# Designing a minibinder against Colletotrichum LSm6

The starting design is a helical minibinder of 85 residues with no reliably predicted position on its target, the U6 snRNA-associated Sm-like protein LSm6 from Colletotrichum. All structures and binding effects here are computed, so experiments might show something different.

Target sequence: MENGNISQGEGKDPSSFLSDIIGNPVTVKLNSGVVYKGELQSVDGYMNIALEKTEEYVNGVKRRAYGDAFVRGNNVMYISADS

Starting binder: SREIRRMVDEIREALYEKLSEYMDKVMDGDPTEEEIEEFIEFLEERIRIEREILRKYGDEITDKQKLQLKLDIPFNKFLLKRLRQ

Predicted structure:
């Protein structure tokens, strides 16, 4: 398969991945090590993220619960669906 | 067309730069009531501009550009909701 050389922006946009999982539970890890778990409410094309029913974890320990939370895209290490 | 696709990217970039400046001032700083109202007005204008791009140029831009515009609008509405509480 030759797909390993398709690096010209084809098909691998993070916005497309995030769009597919809107409405689902996600885990967002920040560059600081803080982890948020919540339902993905919205995301823009620069990976700024809006969550609802959000819980904050530090070192695996729940620290806080929020309603709506906003995460700046430049602080995000990764986002995963909690499927 | 290629010119329209470039124009749309440039408009989105300019709006994002201004969004970033407002987010730094208002979300991460200690804003005045006037600064909050200015941010609200900017967010409403960003929604208006991006909707107009979709309406006028939707058939002439890439699927990626359309998705990005469609994602920006609900995100702006989330910010508006937070600023108005």
């Amino acid at each position: 398969m030759e797909n390993g050389n398709i690096s010209q922006g084809e098909g691998k946009d993070p916005s497309s991945f995030l769009s597919d999982i809107i409405g689902n539970p996600v885990t967002v890890k920040l560059n600081s090590g803080v982890v948020y778990k919540g339902e993905l409410q919205s995301v823009d094309g620069y990976m700024n993220i809006a969550l609802e029913k959000t819980e904050e974890y530090v070192n695996g320990v729940k620290r806080r619960a929020y309603g709506d939370a906003f995460v700046r895209g430049n602080n995000v290490m990764y986002i995963s669906a909690d499927s | 067309s290629r010119e329209i696709r470039r124009m749309v990217d440039e408009i989105r970039e300019a709006l994002y730069e201004k969004l970033s400046e407002y987010m730094d001032k208002v979300m991460d700083g200690d804003p005045t009531e006037e600064e909050i109202e200015e941010f609200i007005e900017f967010l409403e204008e960003r929604i208006r501009i991006e909707r107009e791009i979709l309406r006028k140029y939707g058939d002439e831009i890439t699927d990626k550009q359309k998705l990005q515009l469609k994602l920006d609008i609900p995100f702006n509405k989330f910010l508006l909701k937070r600023l108005r509480q």

Each variant makes swaps in the parent sequence, meaning the best binder so far.

1. Binder Leu71, Phe78 and Leu79 lie in helix 3, with no dependable contacts. Would you predict a stronger or weaker binder from Leu71Arg + Phe78Met + Leu79Met? Weaker, so the parent sequence stays. The variant also lacks a settled position, leaving no contacts to explain the result.

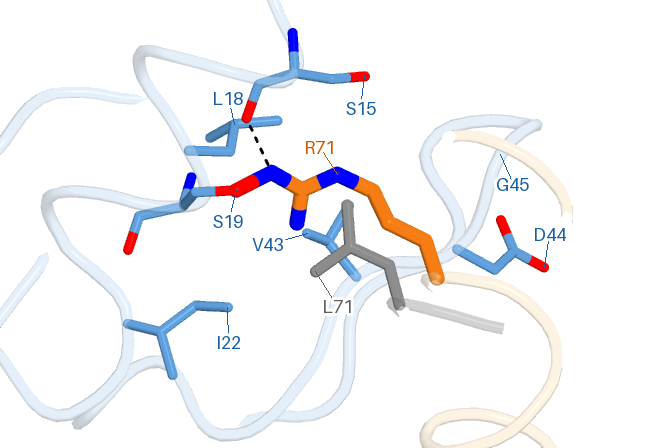
Leu71Arg near target Leu18, Val43 and Asp44, with the old side chain gray, the new one orange and target residues blue. These views use one predicted model apiece and draw its polar contacts as dashes; only those that persist from model to model count as bonds in the text.

2. Binder Asp72 and Phe78, in helix 3, have no established partners. What does Asp72Arg + Phe78Asn do to the predicted interaction? It loosens it, and the swaps are dropped. Reversing a charge and removing a ring still yields no credible docking, so the cause is unclear.

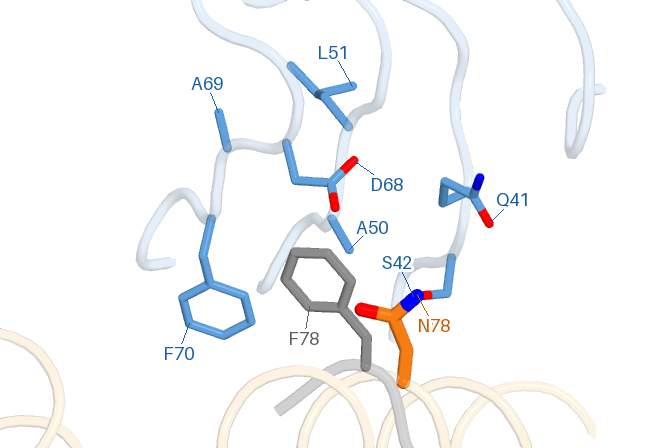
Phe78Asn with target Gln41, Ala50 and Phe70.

3. Binder Arg46 in helix 2 and Phe75 and Phe78 in helix 3 likewise lack assignable contacts. Should you expect Arg46Lys + Phe75Ala + Phe78Tyr to leave binding intact, or change it? Predicted binding changes greatly for the better, making this the parent sequence. The binder now docks convincingly: Lys46 rests on target Tyr46, Ala75 on target Asp44, and Tyr78 on target Gln41, Ser42 and Ala50. Tyrosine's hydroxyl may suit that partly polar strand surface, though no single swap can take the credit.

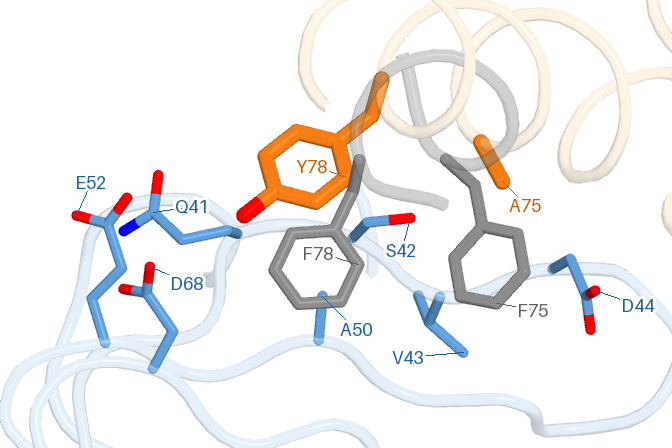
Phe75Ala + Phe78Tyr with target Gln41, Ser42, Asp44 and Ala50.

4. Binder Met27 in helix 1 touches target Phe70, Lys46 touches target Tyr46, and Asp63 in helix 3 has no steady partner. How is Met27Phe + Lys46Phe + Asp63Val predicted to bind compared with the parent sequence? Far more weakly, and it is discarded. Its placement becomes uncertain, perhaps because two rigid rings cannot fit where flexible chains did.

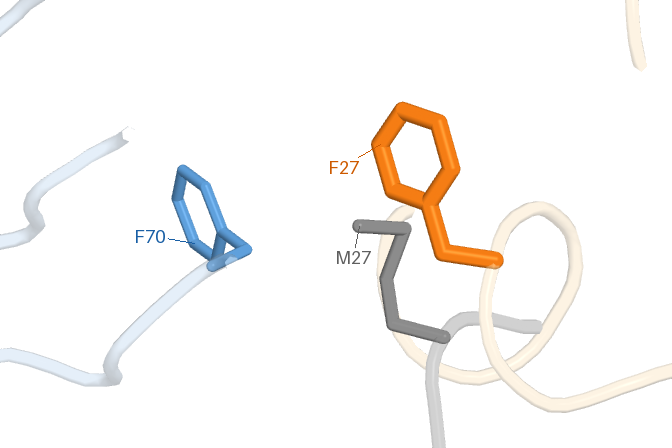
Met27Phe with target Phe70.

5. In binder helix 1, Arg12 hydrogen-bonds to target Tyr46 and Tyr16 leans on that same residue, while binder Ala75 meets target Asp44. Would you predict a stronger or weaker binder from Arg12Lys + Tyr16Leu + Ala75Met? Neither; it is comparable, and the parent sequence stays. Lys12 and Leu16 still reach target Tyr46, and Met75 spreads over target Ser42, Val43, Asp44, Asn48, Ile49 and Phe70. The binder also shifts and trades contacts elsewhere, which may offset the broader packing.

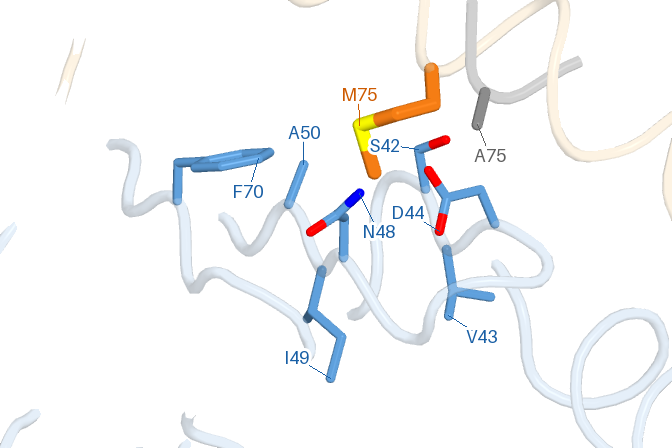
Ala75Met with target Val43, Asn48, Ile49 and Phe70.

6. Binder Tyr16 contacts target Tyr46; in helix 3, Lys64 grazes target Met1, and Leu67 lies against target Met1, Pro14 and Ser15. What does Tyr16Phe + Lys64Asn + Leu67Phe do to the modelled interaction? It loosens it sharply, and the swaps are rejected. No reliable docking remains. The lost hydroxyl, lost charge or added bulk could each contribute.

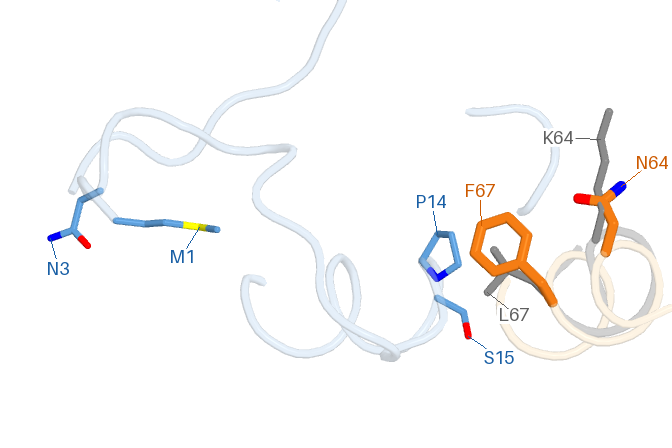
Leu67Phe + Lys64Asn with target Met1, Pro14 and Ser15.

7. Binder Arg12 hydrogen-bonds to target Tyr46, which binder Leu15 brushes, and binder Asp72 bonds to the backbone of target Gly45, near the like-charged target Asp44. Should you expect Arg12Val + Leu15Pro + Asp72Asn to preserve binding, or change it? The prediction is much worse, so the parent sequence stays. The binder loses its defined position. Proline may disrupt helix 1 and valine cannot make arginine's side-chain bonds, plausibly outweighing any relief of charge repulsion.

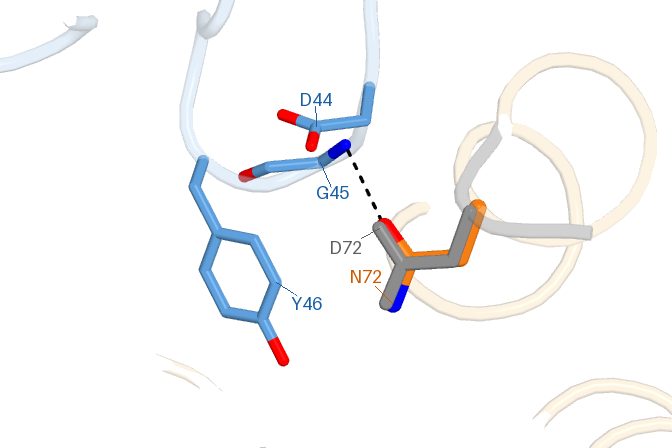
Asp72Asn with target Asp44, Gly45 and Tyr46.

8. Binder Ser20 in helix 1 just reaches target Arg72, Leu71 covers target Leu18, Asp44 and Gly45, and Tyr78 lies on target Gln41, Ser42 and Ala50. How does Ser20Asp + Leu71Ala + Tyr78His compare with the parent sequence? It is predicted to bind far more weakly and is set aside. Docking is unresolved, possibly because two packing side chains shrink at once.

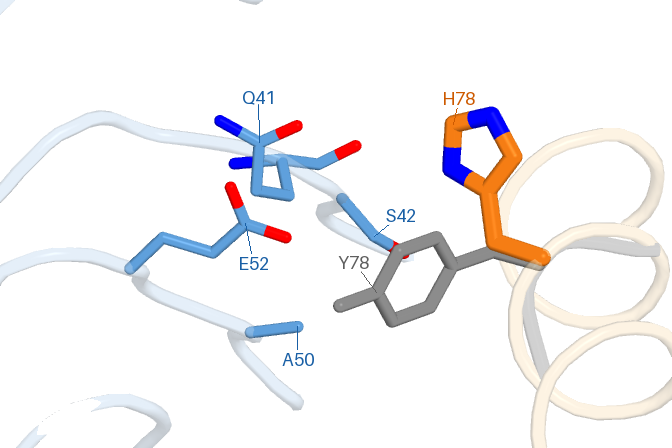
Tyr78His, overlaid on the parent's pose, with target Gln41, Ser42, Ala50 and Glu52.

9. Binder Tyr16 meets target Tyr46, Lys64 skims target Met1, and Tyr78 sits on the target's strands. Would you predict a stronger or weaker binder from Tyr16Asn + Lys64Glu + Tyr78Leu? Much weaker, and nothing carries forward. The variant finds no dependable placement, which may reflect losing aromatic contacts on two helices together.

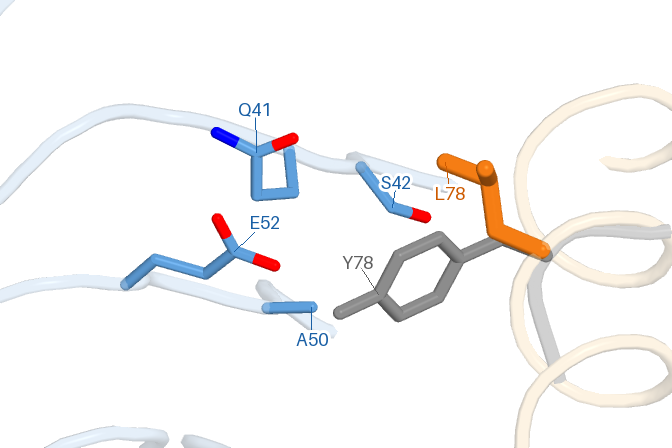
Tyr78Leu, overlaid on the parent's pose, with target Gln41, Ser42, Ala50 and Glu52.

10. In binder helix 3, Leu67 touches target Met1, Pro14 and Ser15, Gln68 touches target Gly45, and Pro74 has no lasting contact. What does Leu67Thr + Gln68Leu + Pro74Gly do to the predicted interaction? It tightens it, giving a new parent sequence. Thr67 and Leu68 both settle on target Ser15, and Gly74 grazes target Ser42. Binder Ser20 gains a hydrogen bond to target Arg72, while binder Arg12 loses its backbone bond with target Tyr46. Removing proline may let helix 3 seat better, but that swap is not tested alone.

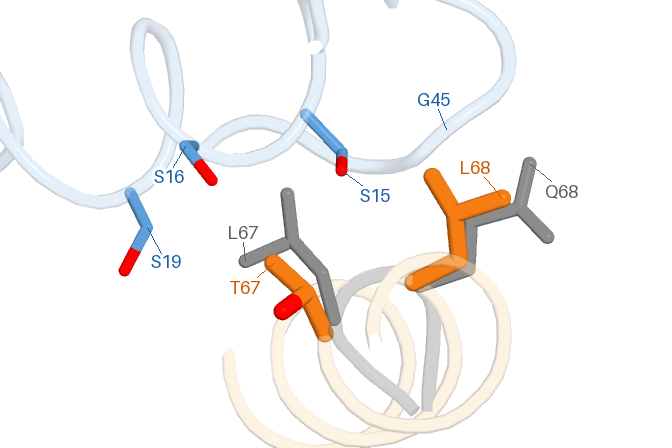
Leu67Thr + Gln68Leu with target Ser15, Ser19 and Gly45, the old binder overlaid on the new pose.

11. Binder Ala75 touches target Asp44, while Tyr78 rests on target Gln41, Ser42 and Ala50 and now hydrogen-bonds to target Glu52. Should you expect Ala75Phe + Tyr78Arg to leave binding intact, or change it? Predicted binding improves, and this becomes the parent sequence. Phe75 covers target Ser42, Val43, Asp44, Asn48, Ile49 and Phe70. Arg78 forms a salt bridge with target Asp68 and, like binder Arg82, lies against target Phe70. Broader packing and charge pairing probably help together. The starting design also has Phe75, so its value seems to depend on its surroundings.

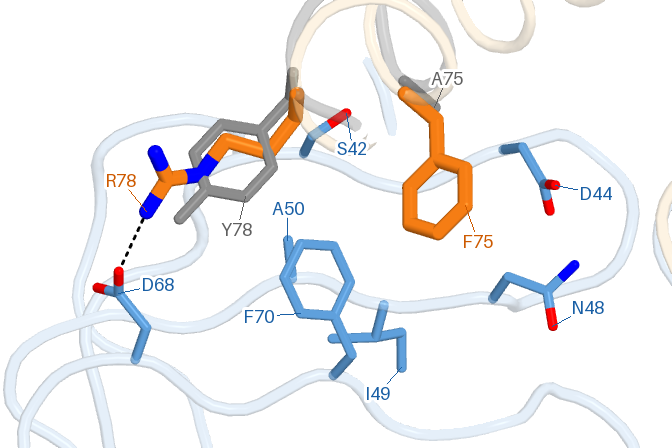
Ala75Phe + Tyr78Arg with target Asp44, Ile49, Asp68 and Phe70.

12. In binder helix 1, Arg12 now only brushes target Gly45 and Tyr46, and Asp28 forms a salt bridge with target Arg72. How is Arg12Glu + Asp28Ser predicted to bind relative to the parent sequence? Far more weakly, and it is dropped. Neither new residue holds a target contact. The lost bridge is a likely cause, although the charge reversal may also matter.

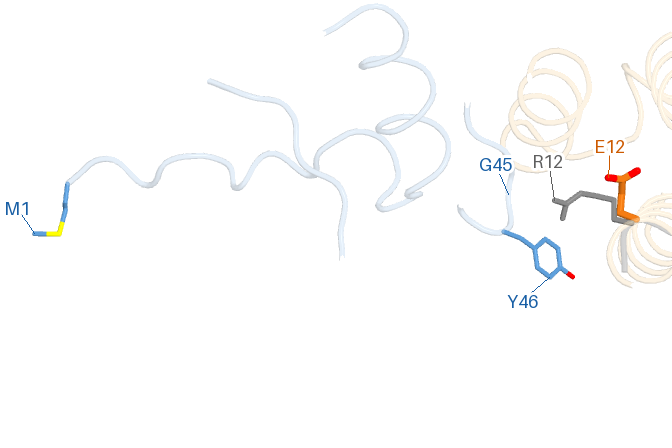
Arg12Glu with target Met1, Gly45 and Tyr46.

13. Binder Arg12 skims target Gly45 and Tyr46, Leu19 in helix 1 skims target Asp44 and Asn48, and Leu68 rests on target Ser15. Would you predict a stronger or weaker binder from Arg12Gly + Leu19Ala + Leu68His? Much weaker, so the parent sequence stands. Gly12 makes a backbone hydrogen bond with target Tyr46, but Ala19 disengages and His68 makes only glancing contacts. Binder Ser20 and Thr67 release target Arg72 and Ser15, respectively, suggesting that the leucines help seat both helices.

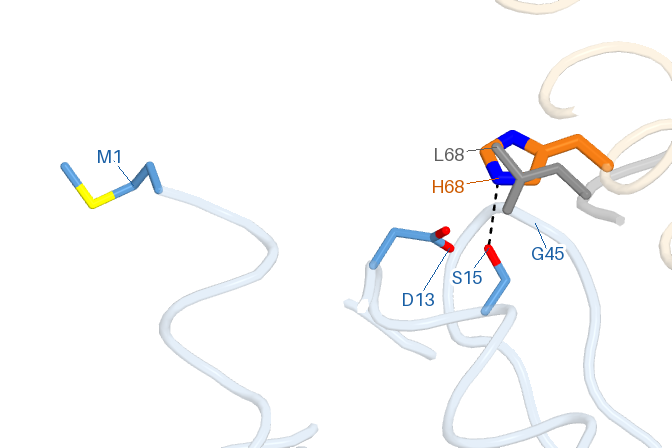
Leu68His with target Asp13, Ser15 and Gly45.

14. Binder Leu19 lightly touches target Asp44 and Asn48, and Lys64 grazes target Asp13 and Ser15. What does Leu19Lys + Lys64Glu do to the computed interaction? It loosens it, and neither swap is kept. Lys19 gains a salt bridge to target Asp44, and binder Tyr16 a hydrogen bond to target Asn48. However, Glu64 puts negative charge beside target Asp13, and binder Ser20 loses its bond to target Arg72. These costs appear to outweigh the gains.

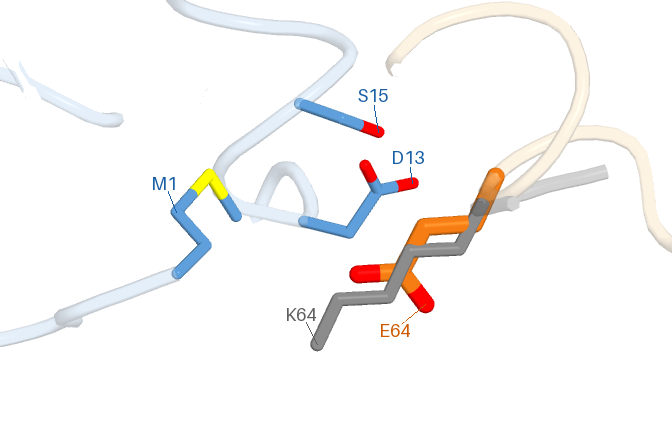
Lys64Glu with target Met1, Asp13 and Ser15.

15. Binder Arg12 brushes target Gly45 and Tyr46, Tyr16 leans on target Tyr46, and Asp24 in helix 1 pairs with target Arg72. Should you expect Arg12Tyr + Tyr16Phe + Asp24Ser to preserve binding, or change it? Predicted binding falls steeply, and the variant is rejected. Both new rings contact target Tyr46, but the salt bridge disappears, the binder shifts, and its Arg78, Leu79 and Arg82 leave target Phe70. Asp24 may therefore help orient the whole binder.

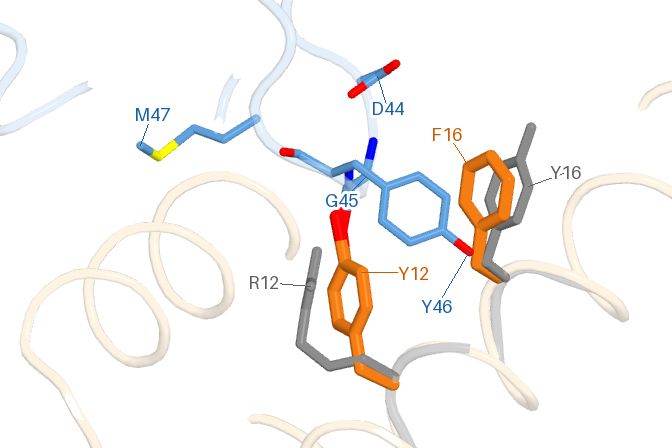
Arg12Tyr + Tyr16Phe with target Gly45 and Tyr46, the old binder overlaid on the new pose.

16. In binder helix 1, Tyr16 lies against target Tyr46 and Met23 against target Arg72. How does Tyr16Asn + Met23Ile compare with the parent sequence? It is predicted to bind far more weakly and is discarded. Both partners are retained, and Ile23 adds target Phe70. Yet binder Met27 and Arg78 lose that ring, and binder Ser20 loses its bond to target Arg72. Branched isoleucine may crowd its neighbors, while asparagine offers less surface than tyrosine.

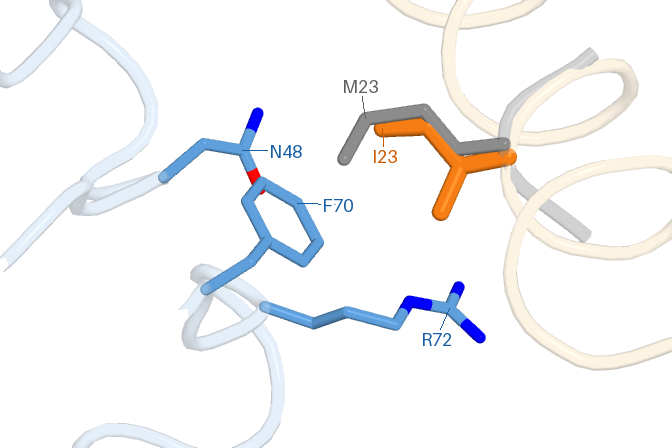
Met23Ile with target Asn48, Phe70 and Arg72.

17. Binder Arg12 grazes target Gly45 and Tyr46, Lys64 grazes target Asp13 and Ser15, and Phe75 covers the patch around target Val43, Ile49 and Phe70. Would you predict a stronger or weaker binder from Arg12Gly + Lys64Ile + Phe75His? Far weaker, leaving the parent sequence in place. No trustworthy docking survives. Polar histidine probably suits that partly hydrophobic patch poorly, though the other swaps may share the blame.

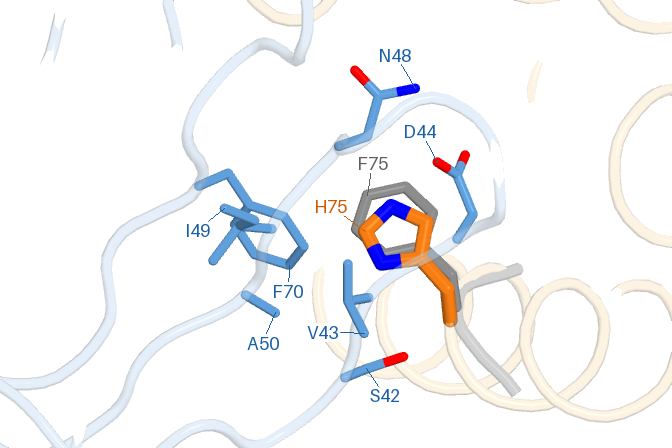
Phe75His, overlaid on the parent's pose, with target Val43, Asp44, Ile49 and Phe70.

The best design overall is variant 11, predicted to bind far better than the start and with a well-defined interface. Its net changes are Arg46Lys + Leu67Thr + Gln68Leu + Pro74Gly + Phe78Arg, since position 75 returns to phenylalanine.

Final binder: SREIRRMVDEIREALYEKLSEYMDKVMDGDPTEEEIEEFIEFLEEKIRIEREILRKYGDEITDKQKTLLKLDIGFNKRLLKRLRQ

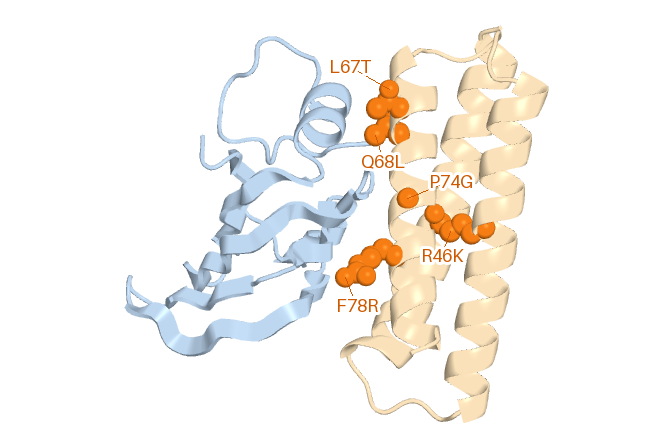
The final complex, with the target pale blue, the binder pale orange and side chains that differ from the start as orange spheres.

The predictions favor a binder that grips this target with two helices. On helix 3, they favor hydrophobic Leu71 and Phe75 over the surface around target Val43, with Thr67 and Leu68 against target Ser15. Long, positive Arg78 and Arg82 pair with target Asp68 and join binder Leu79 on target Phe70.

On helix 1, they favor aromatic Tyr16 against target Tyr46 and flexible Met27 against target Phe70. Target Arg72 is held by the binder's small, hydrogen-bonding Ser20, its Met23, and its acidic Asp24 and Asp28.

Because the swaps come in groups, the things to avoid are inferences: proline within these helices, a small residue at binder position 71, a polar ring at 75, an acid at 64, and any new contact bought at the cost of the bonds to target Arg72.